Q: What is the target, and where does the binder sit?

A: It is an exo-alpha-sialidase from Rhodospirillales, possibly just one domain of it. The binder, a nanobody, is modelled against a surface made mostly of beta strands.

Q: Here is the target sequence: MTIALVDGFFTEAGSSDQVSLKDRFNLSLHGNFTATVVLQRSFDRGVTWHAVEALTAPIQTTGDEPEAYVNYRLSCTSYTAGPVFYRLSQ

And here is the starting nanobody: EVKLVESGGGLVQPGGSLRLSCAASGSLSNFVLLGWYRQTPGKQRDLVADITSLGYTNYGDSVKGRFTISRDNTKNTVYLQMNSLKPEDTAVYYCYGMDYDVNDYWGQGTQVTVSS

The two are predicted to dock like this:
Amino acid sequence: MTIALVDGFFTEAGSSDQVSLKDRFNLSLHGNFTATVVLQRSFDRGVTWHAVEALTAPIQTTGDEPEAYVNYRLSCTSYTAGPVFYRLSQ
Amino acid sequence: EVKLVESGGGLVQPGGSLRLSCAASGSLSNFVLLGWYRQTPGKQRDLVADITSLGYTNYGDSVKGRFTISRDNTKNTVYLQMNSLKPEDTAVYYCYGMDYDVNDYWGQGTQVTVSS
Repeated sequence: MTIALVDGFFTEAGSSDQVSLKDRFNLSLHGNFTATVVLQRSFDRGVTWHAVEALTAPIQTTGDEPEAYVNYRLSCTSYTAGPVFYRLSQ
Repeated sequence: EVKLVESGGGLVQPGGSLRLSCAASGSLSNFVLLGWYRQTPGKQRDLVADITSLGYTNYGDSVKGRFTISRDNTKNTVYLQMNSLKPEDTAVYYCYGMDYDVNDYWGQGTQVTVSS
């Protein structure tokens, strides 16, 4: 059993580490923040990235990735106040 | 060849209002995120407001409560309603968009000057 996990926080614009996710996975954003975070995925091992959804508020949700070998990351595209605490896992 | 073109800037007295418009050359549905930034000389661009494809909004702390971002998909236009303007709001205002391939698009900017 392999556990895939990326967690951390943003205190400025930037990107999280990437993680390979397949099937059901968790997404958590929390904290008292003013920031925009974009969930992104890559089909080419992190060379190019595509936006899945932009997030501006705390959220606890799940996703579903039907294709193997897809990498995900979070990218904080604008940051005013935080921290923004995040978790991508399965 | 996506283009964003701002209009509506100008000179206004403190306490006044302006409405900025940003016309996109294509459909707004091509963007995961649209917004407004502003910049004063010698400083980095600061977030003023953004709006997601689902309509969720975020505002910079100094403008919250005074500015409102909105979008009109039928006119392919994003608006920034600026009320209760202060001299500190003086800046060049830029329209911003991010498409679903994570490409950034910037307008050329429009000057807003708040002075008595």

How do they meet?

A: With each chain numbered sequentially, the binder's V32 and L33 in CDR1 lie against the target's A51, E53 and T36. CDR2 covers target residues T34 to T36, A54 and T56, while CDR3 reaches Q40, W49 to A51, and T77. All structures and outcomes here come from prediction, with nothing measured. Mutations are always in the binder, and each variant is compared with the parent sequence, the best design so far.

Q: Assess whether T57V+Y100F damages binding to the target.

A: It doesn't; predicted binding is stable, and the parent sequence stays. Position 57 in CDR2 only grazes the target's T56 with either side chain. In CDR3, F100 keeps the tyrosine's backbone-to-backbone hydrogen bond and packing with the target's A51, suggesting that the hydroxyl is dispensable. Elsewhere, small gains and losses seem to cancel.

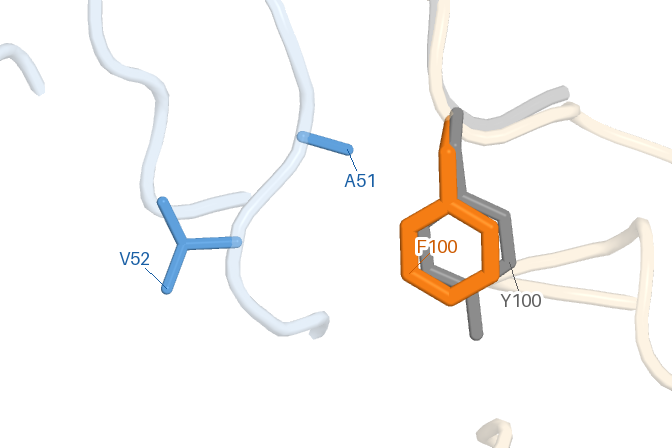
Y100F beside the target's A51 and V52, with the old side chain gray, the new one orange and target residues blue. The close-ups each come from a single predicted structure, whose polar contacts are dashed; the text follows the consensus of the predictions, so the two can differ.

Q: After Y100M+D101V, does the binder bind more or less avidly?

A: Less avidly, the prediction suggests, and no reliable arrangement of the complex emerges. The variant removes both the ring lying against the target's A51 and the aspartate that hydrogen-bonds to its H50. Valine's side chain cannot make that bond, but either CDR3 mutation could be responsible.

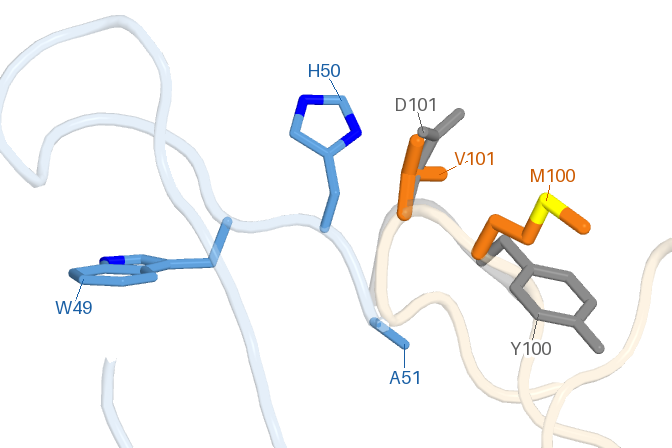
Y100M+D101V with the target's W49, H50 and A51.

Q: If T52S were adopted, would it be worth keeping for binding purposes?

A: Yes, predicted binding improves, and this becomes the parent sequence. Serine in CDR2 rests against the target's A54, as threonine does. The binder's L33 now also reaches that alanine, and its M98 meets the target's V38. Shedding a methyl group may let the surfaces settle closer together.

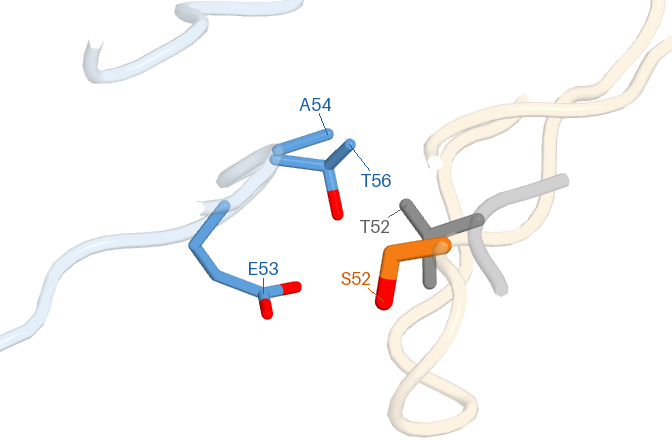
T52S with the target's E53, A54 and T56.

Q: Assess whether V32A+S52T damages binding.

A: It does; predicted binding suffers severely, leaving no trustworthy placement. In the parent sequence, the binder's V32 covers the target's A51, E53 and A54, a span alanine is probably too short for. S52T restores a residue that allows docking in the starting design, so suspicion falls on V32A, though this pair cannot separate them.

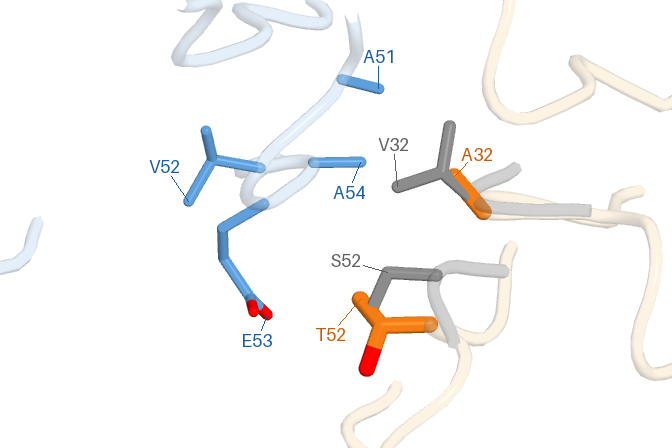
V32A+S52T with the target's A51, V52, E53 and A54.

Q: After D50R+Y100F, is binding more or less avid?

A: Far less avid, by prediction, and the binder's position becomes uncertain. D50 in CDR2 hydrogen-bonds to the target's T36; arginine reverses the charge and needs much more room. Since Y100F is tolerated alongside T57V, D50R is the likelier cause, although it is not tested alone.

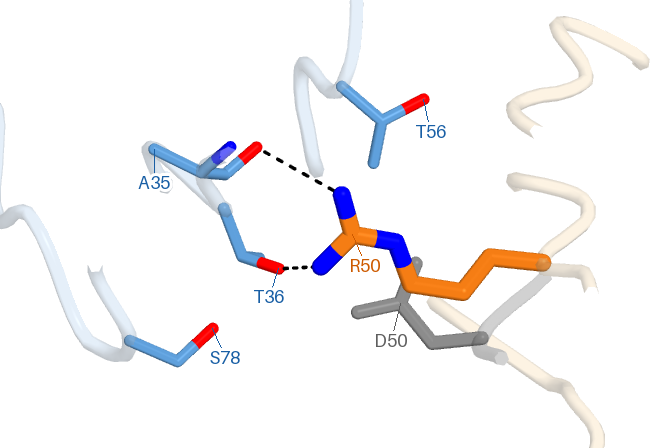
D50R with the target's A35, T36, T56 and S78.

Q: Would S52K be worth keeping?

A: No, predicted binding declines steeply, with no dependable docking. The binder's S52 sits directly against the target's A54, where a long, charged lysine probably cannot fit. That agrees with serine outperforming the slightly larger threonine.

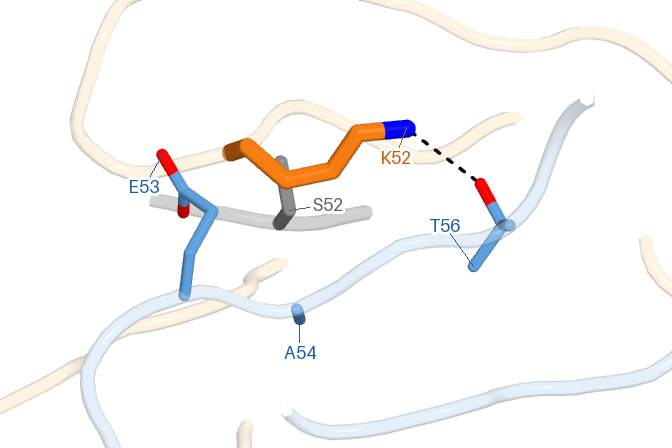
S52K with the target's E53, A54 and T56.

Q: Assess whether S53K+M98L damages binding.

A: It does; modelled binding suffers. The binder shifts, and K53 in CDR2 goes from serine's slight touch on the target's E53 to a backbone hydrogen bond. But L98 in CDR3 only skims the target's T36, V38 and A54, whereas methionine nestles against V38 and T77. The binder's V102 also leaves the target's H50 and A51. New CDR2 hydrogen bonds apparently fail to repay the lost CDR3 packing.

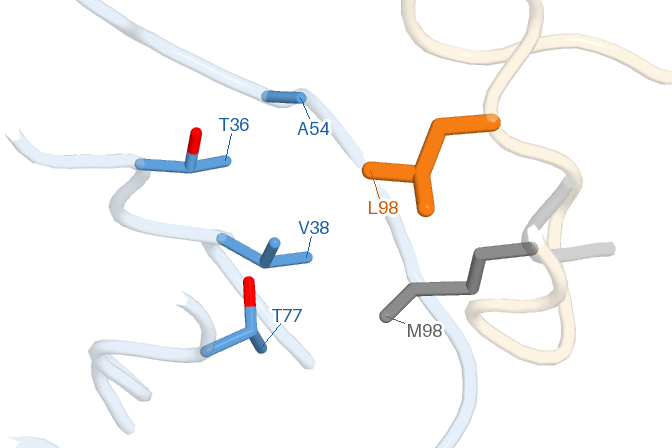
M98L with the target's T36, V38, A54 and T77.

Q: After Y100R+V102G, does the binder hold on more or less avidly?

A: Less avidly, according to the model. R100 keeps the backbone bond to the target's A51 and adds a hydrogen bond to its V52 backbone, but loses the ring's packing. Glycine has no side chain to replace valine against the target's W49, H50 and A51. The binder moves, and its M98 leaves the target's T77. Again, added polar contacts seem a poor trade for nonpolar ones.

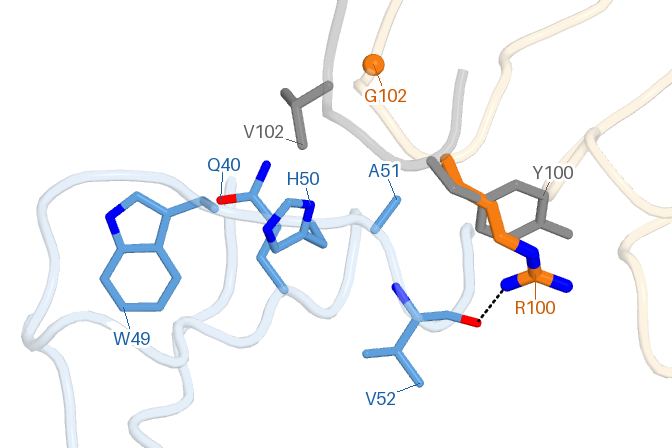
Y100R+V102G with the target's Q40, W49, H50, A51 and V52.

Q: If Y100N+V102L were adopted, would it help binding?

A: No, predicted binding declines. N100 retains the backbone bond to the target's A51 without the ring's packing. The binder shifts, placing L102 against the target's V38 instead of W49, H50 and A51. The binder's D101 loses its bond to that histidine, and its M98 loses the target's T77. The ring may help position CDR3, but the mutations' effects are entangled.

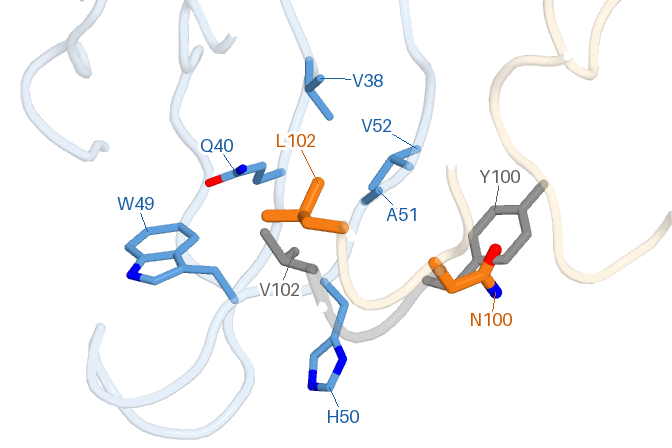
Y100N+V102L with the target's V38, Q40, W49, H50, A51 and V52.

Q: Assess whether L54A+N58L damages binding.

A: It doesn't; predicted binding improves, and both CDR2 mutations join T52S in the parent sequence. Shortening the binder's L54 gives up its contact with the target's E53. At position 58, asparagine hydrogen-bonds to the target's T36 and touches T56, whereas leucine spreads across T34, A35, T36 and T56. Threonine and alanine offer methyl groups, which plausibly suit leucine, though L54A may also contribute.

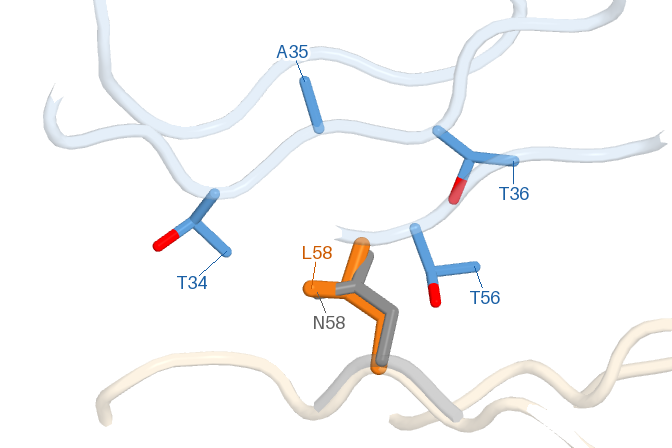
N58L with the target's T34, A35, T36 and T56.

Q: After V32S, is binding more or less avid?

A: Much less avid, the model indicates, and it finds no convincing fit. Valine in CDR1 presses against the target's A51 and E53, while serine is smaller and polar. Together with the variant containing V32A, this suggests that the position needs some nonpolar bulk.

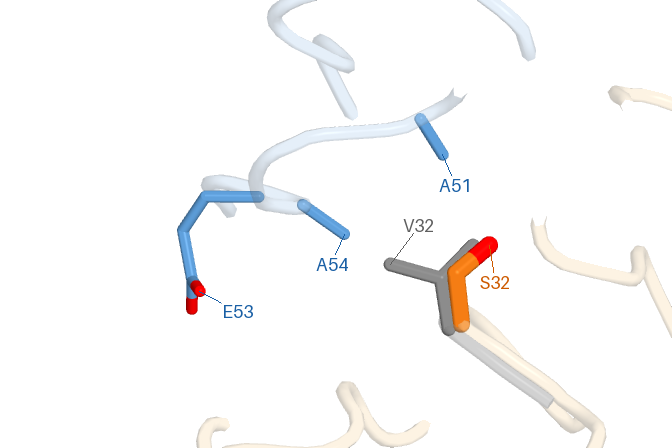
V32S with the target's A51, E53 and A54.

Q: Would M98V be worth adopting?

A: No, predicted binding falls sharply, and the placement becomes unreliable. The binder's methionine extends to the target's V38 and T77. Valine is also nonpolar, but short and branched. Given the loosened contacts with leucine too, reach and flexibility probably matter here.

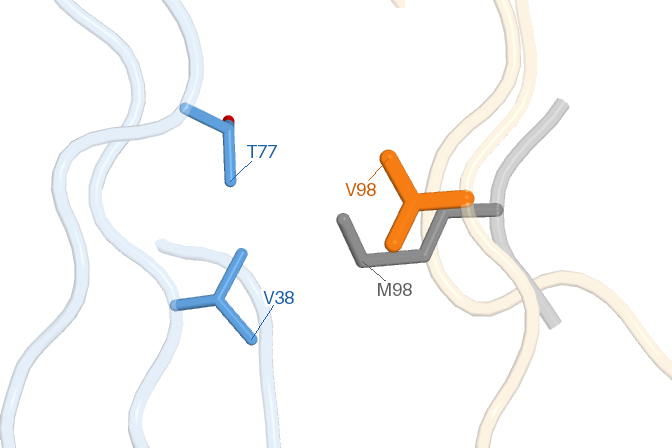
M98V with the target's V38 and T77.

Q: Assess whether Y59D+V102L damages binding.

A: It doesn't; computed binding improves, and both mutations enter the parent sequence. Position 59 in CDR2 only brushes the target's T34 before and after, though the binder's framework residue D61 gains contact with that threonine. L102 keeps valine's contacts with the target's Q40, W49 and A51, while dropping H50. Unlike in the Y100N variant, leucine occupies this patch, perhaps because the binder's Y100 remains. The contacts do not reveal which mutation brings the gain.

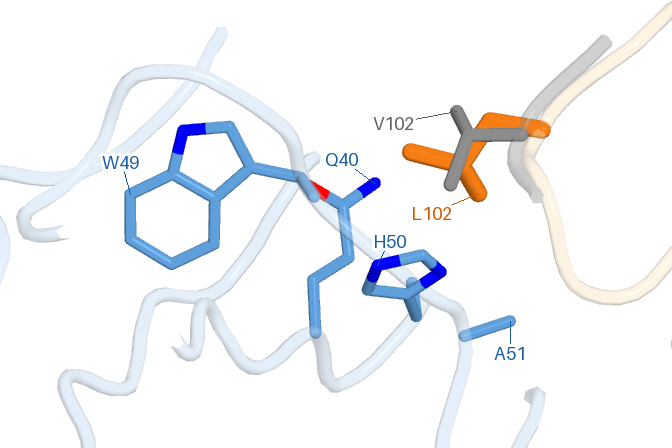
V102L with the target's Q40, W49, H50 and A51.

Q: After S52T+L58S, does the binder bind more or less avidly?

A: Less avidly, the prediction suggests. Threonine at 52 still meets the target's A54, but serine at 58 trades leucine's coverage of the target's T34, A35 and T56 for a faint touch on T56. The binder's T57 and D61 also lose their hydrogen bonds to the target's T56 and T34, respectively. Leucine may brace this region, but undoing the helpful T52S probably costs something too.

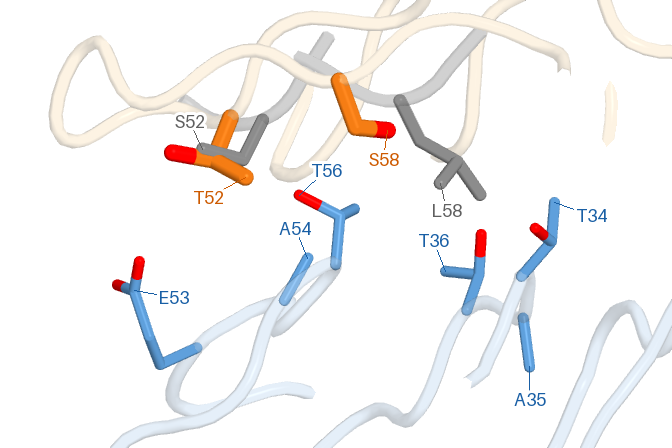
S52T+L58S with the target's T34, A35, T36, E53, A54 and T56.

Q: If L102S were adopted, would it be worth keeping?

A: No, predicted binding declines drastically, with no credible docking left. Leucine in CDR3 lies against the target's Q40, W49 and A51. A small, polar serine presumably leaves that largely nonpolar patch uncovered.

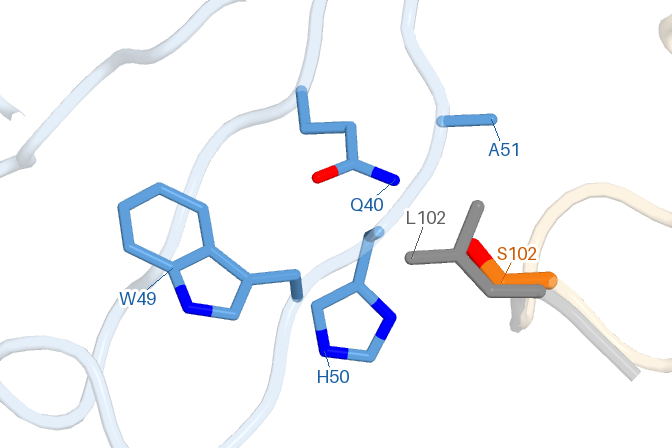
L102S with the target's Q40, W49 and A51.

Q: Assess whether L102W damages binding.

A: It does; predicted binding suffers badly, and the model cannot settle on a placement. Tryptophan is hydrophobic, but its rigid double ring probably overfills the space leucine occupies beside the target's Q40, W49 and A51.

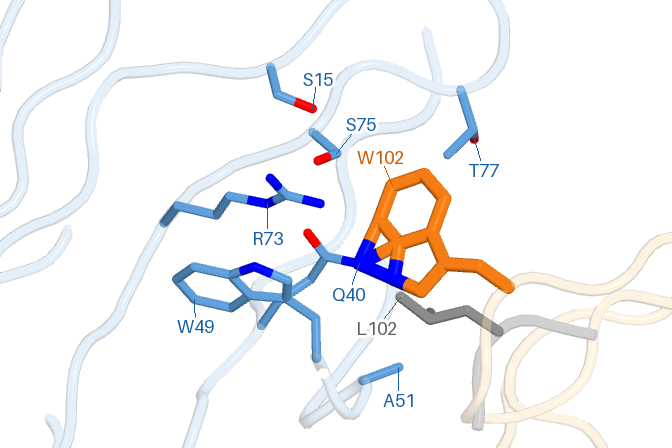
L102W with nearby target residues, including Q40, W49, A51 and T77.

Q: Which design comes out best overall?

A: The one carrying T52S+L54A+N58L+Y59D+V102L. It is predicted to bind far better than the starting nanobody, with moderate confidence in the modelled interface.

Its sequence is: EVKLVESGGGLVQPGGSLRLSCAASGSLSNFVLLGWYRQTPGKQRDLVADISSAGYTLDGDSVKGRFTISRDNTKNTVYLQMNSLKPEDTAVYYCYGMDYDLNDYWGQGTQVTVSS

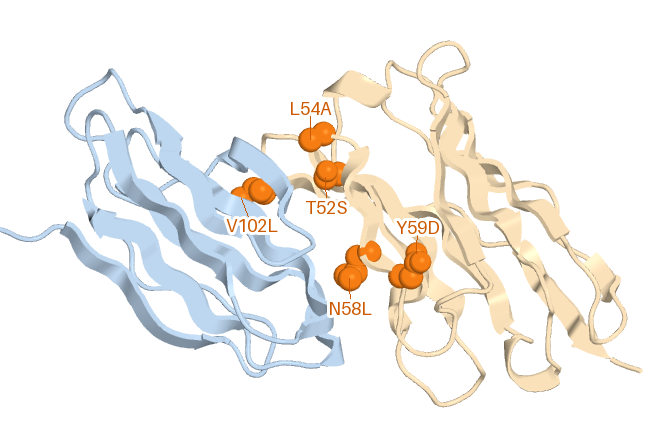
The final complex, with the target pale blue, the binder pale orange and side chains that differ from the start as orange spheres.

Q: What does this target want from a binder?

A: The predictions favor nonpolar side chains of well-matched size. On the binder, that means valine at 32 against the target's A51 and E53, methionine at 98 reaching its T77, and leucine or valine at 102 beside its Q40, W49 and A51. Leucine at 58 appears to suit the target's T34, A35 and T56, while position 52 does best with a small serine against its A54.

They also favor keeping an aromatic ring at binder position 100, over the backbone bond to the target's A51, and the binder's D50 and D101, which hydrogen-bond to the target's T36 and H50. Those preferences rest on paired mutations and are less certain.

The changes to avoid, on these predictions, are shrinking 32, 98 or 102 too far, putting tryptophan at 102, placing long positive side chains at 50 or 52, and gaining hydrogen bonds at the expense of CDR3 packing.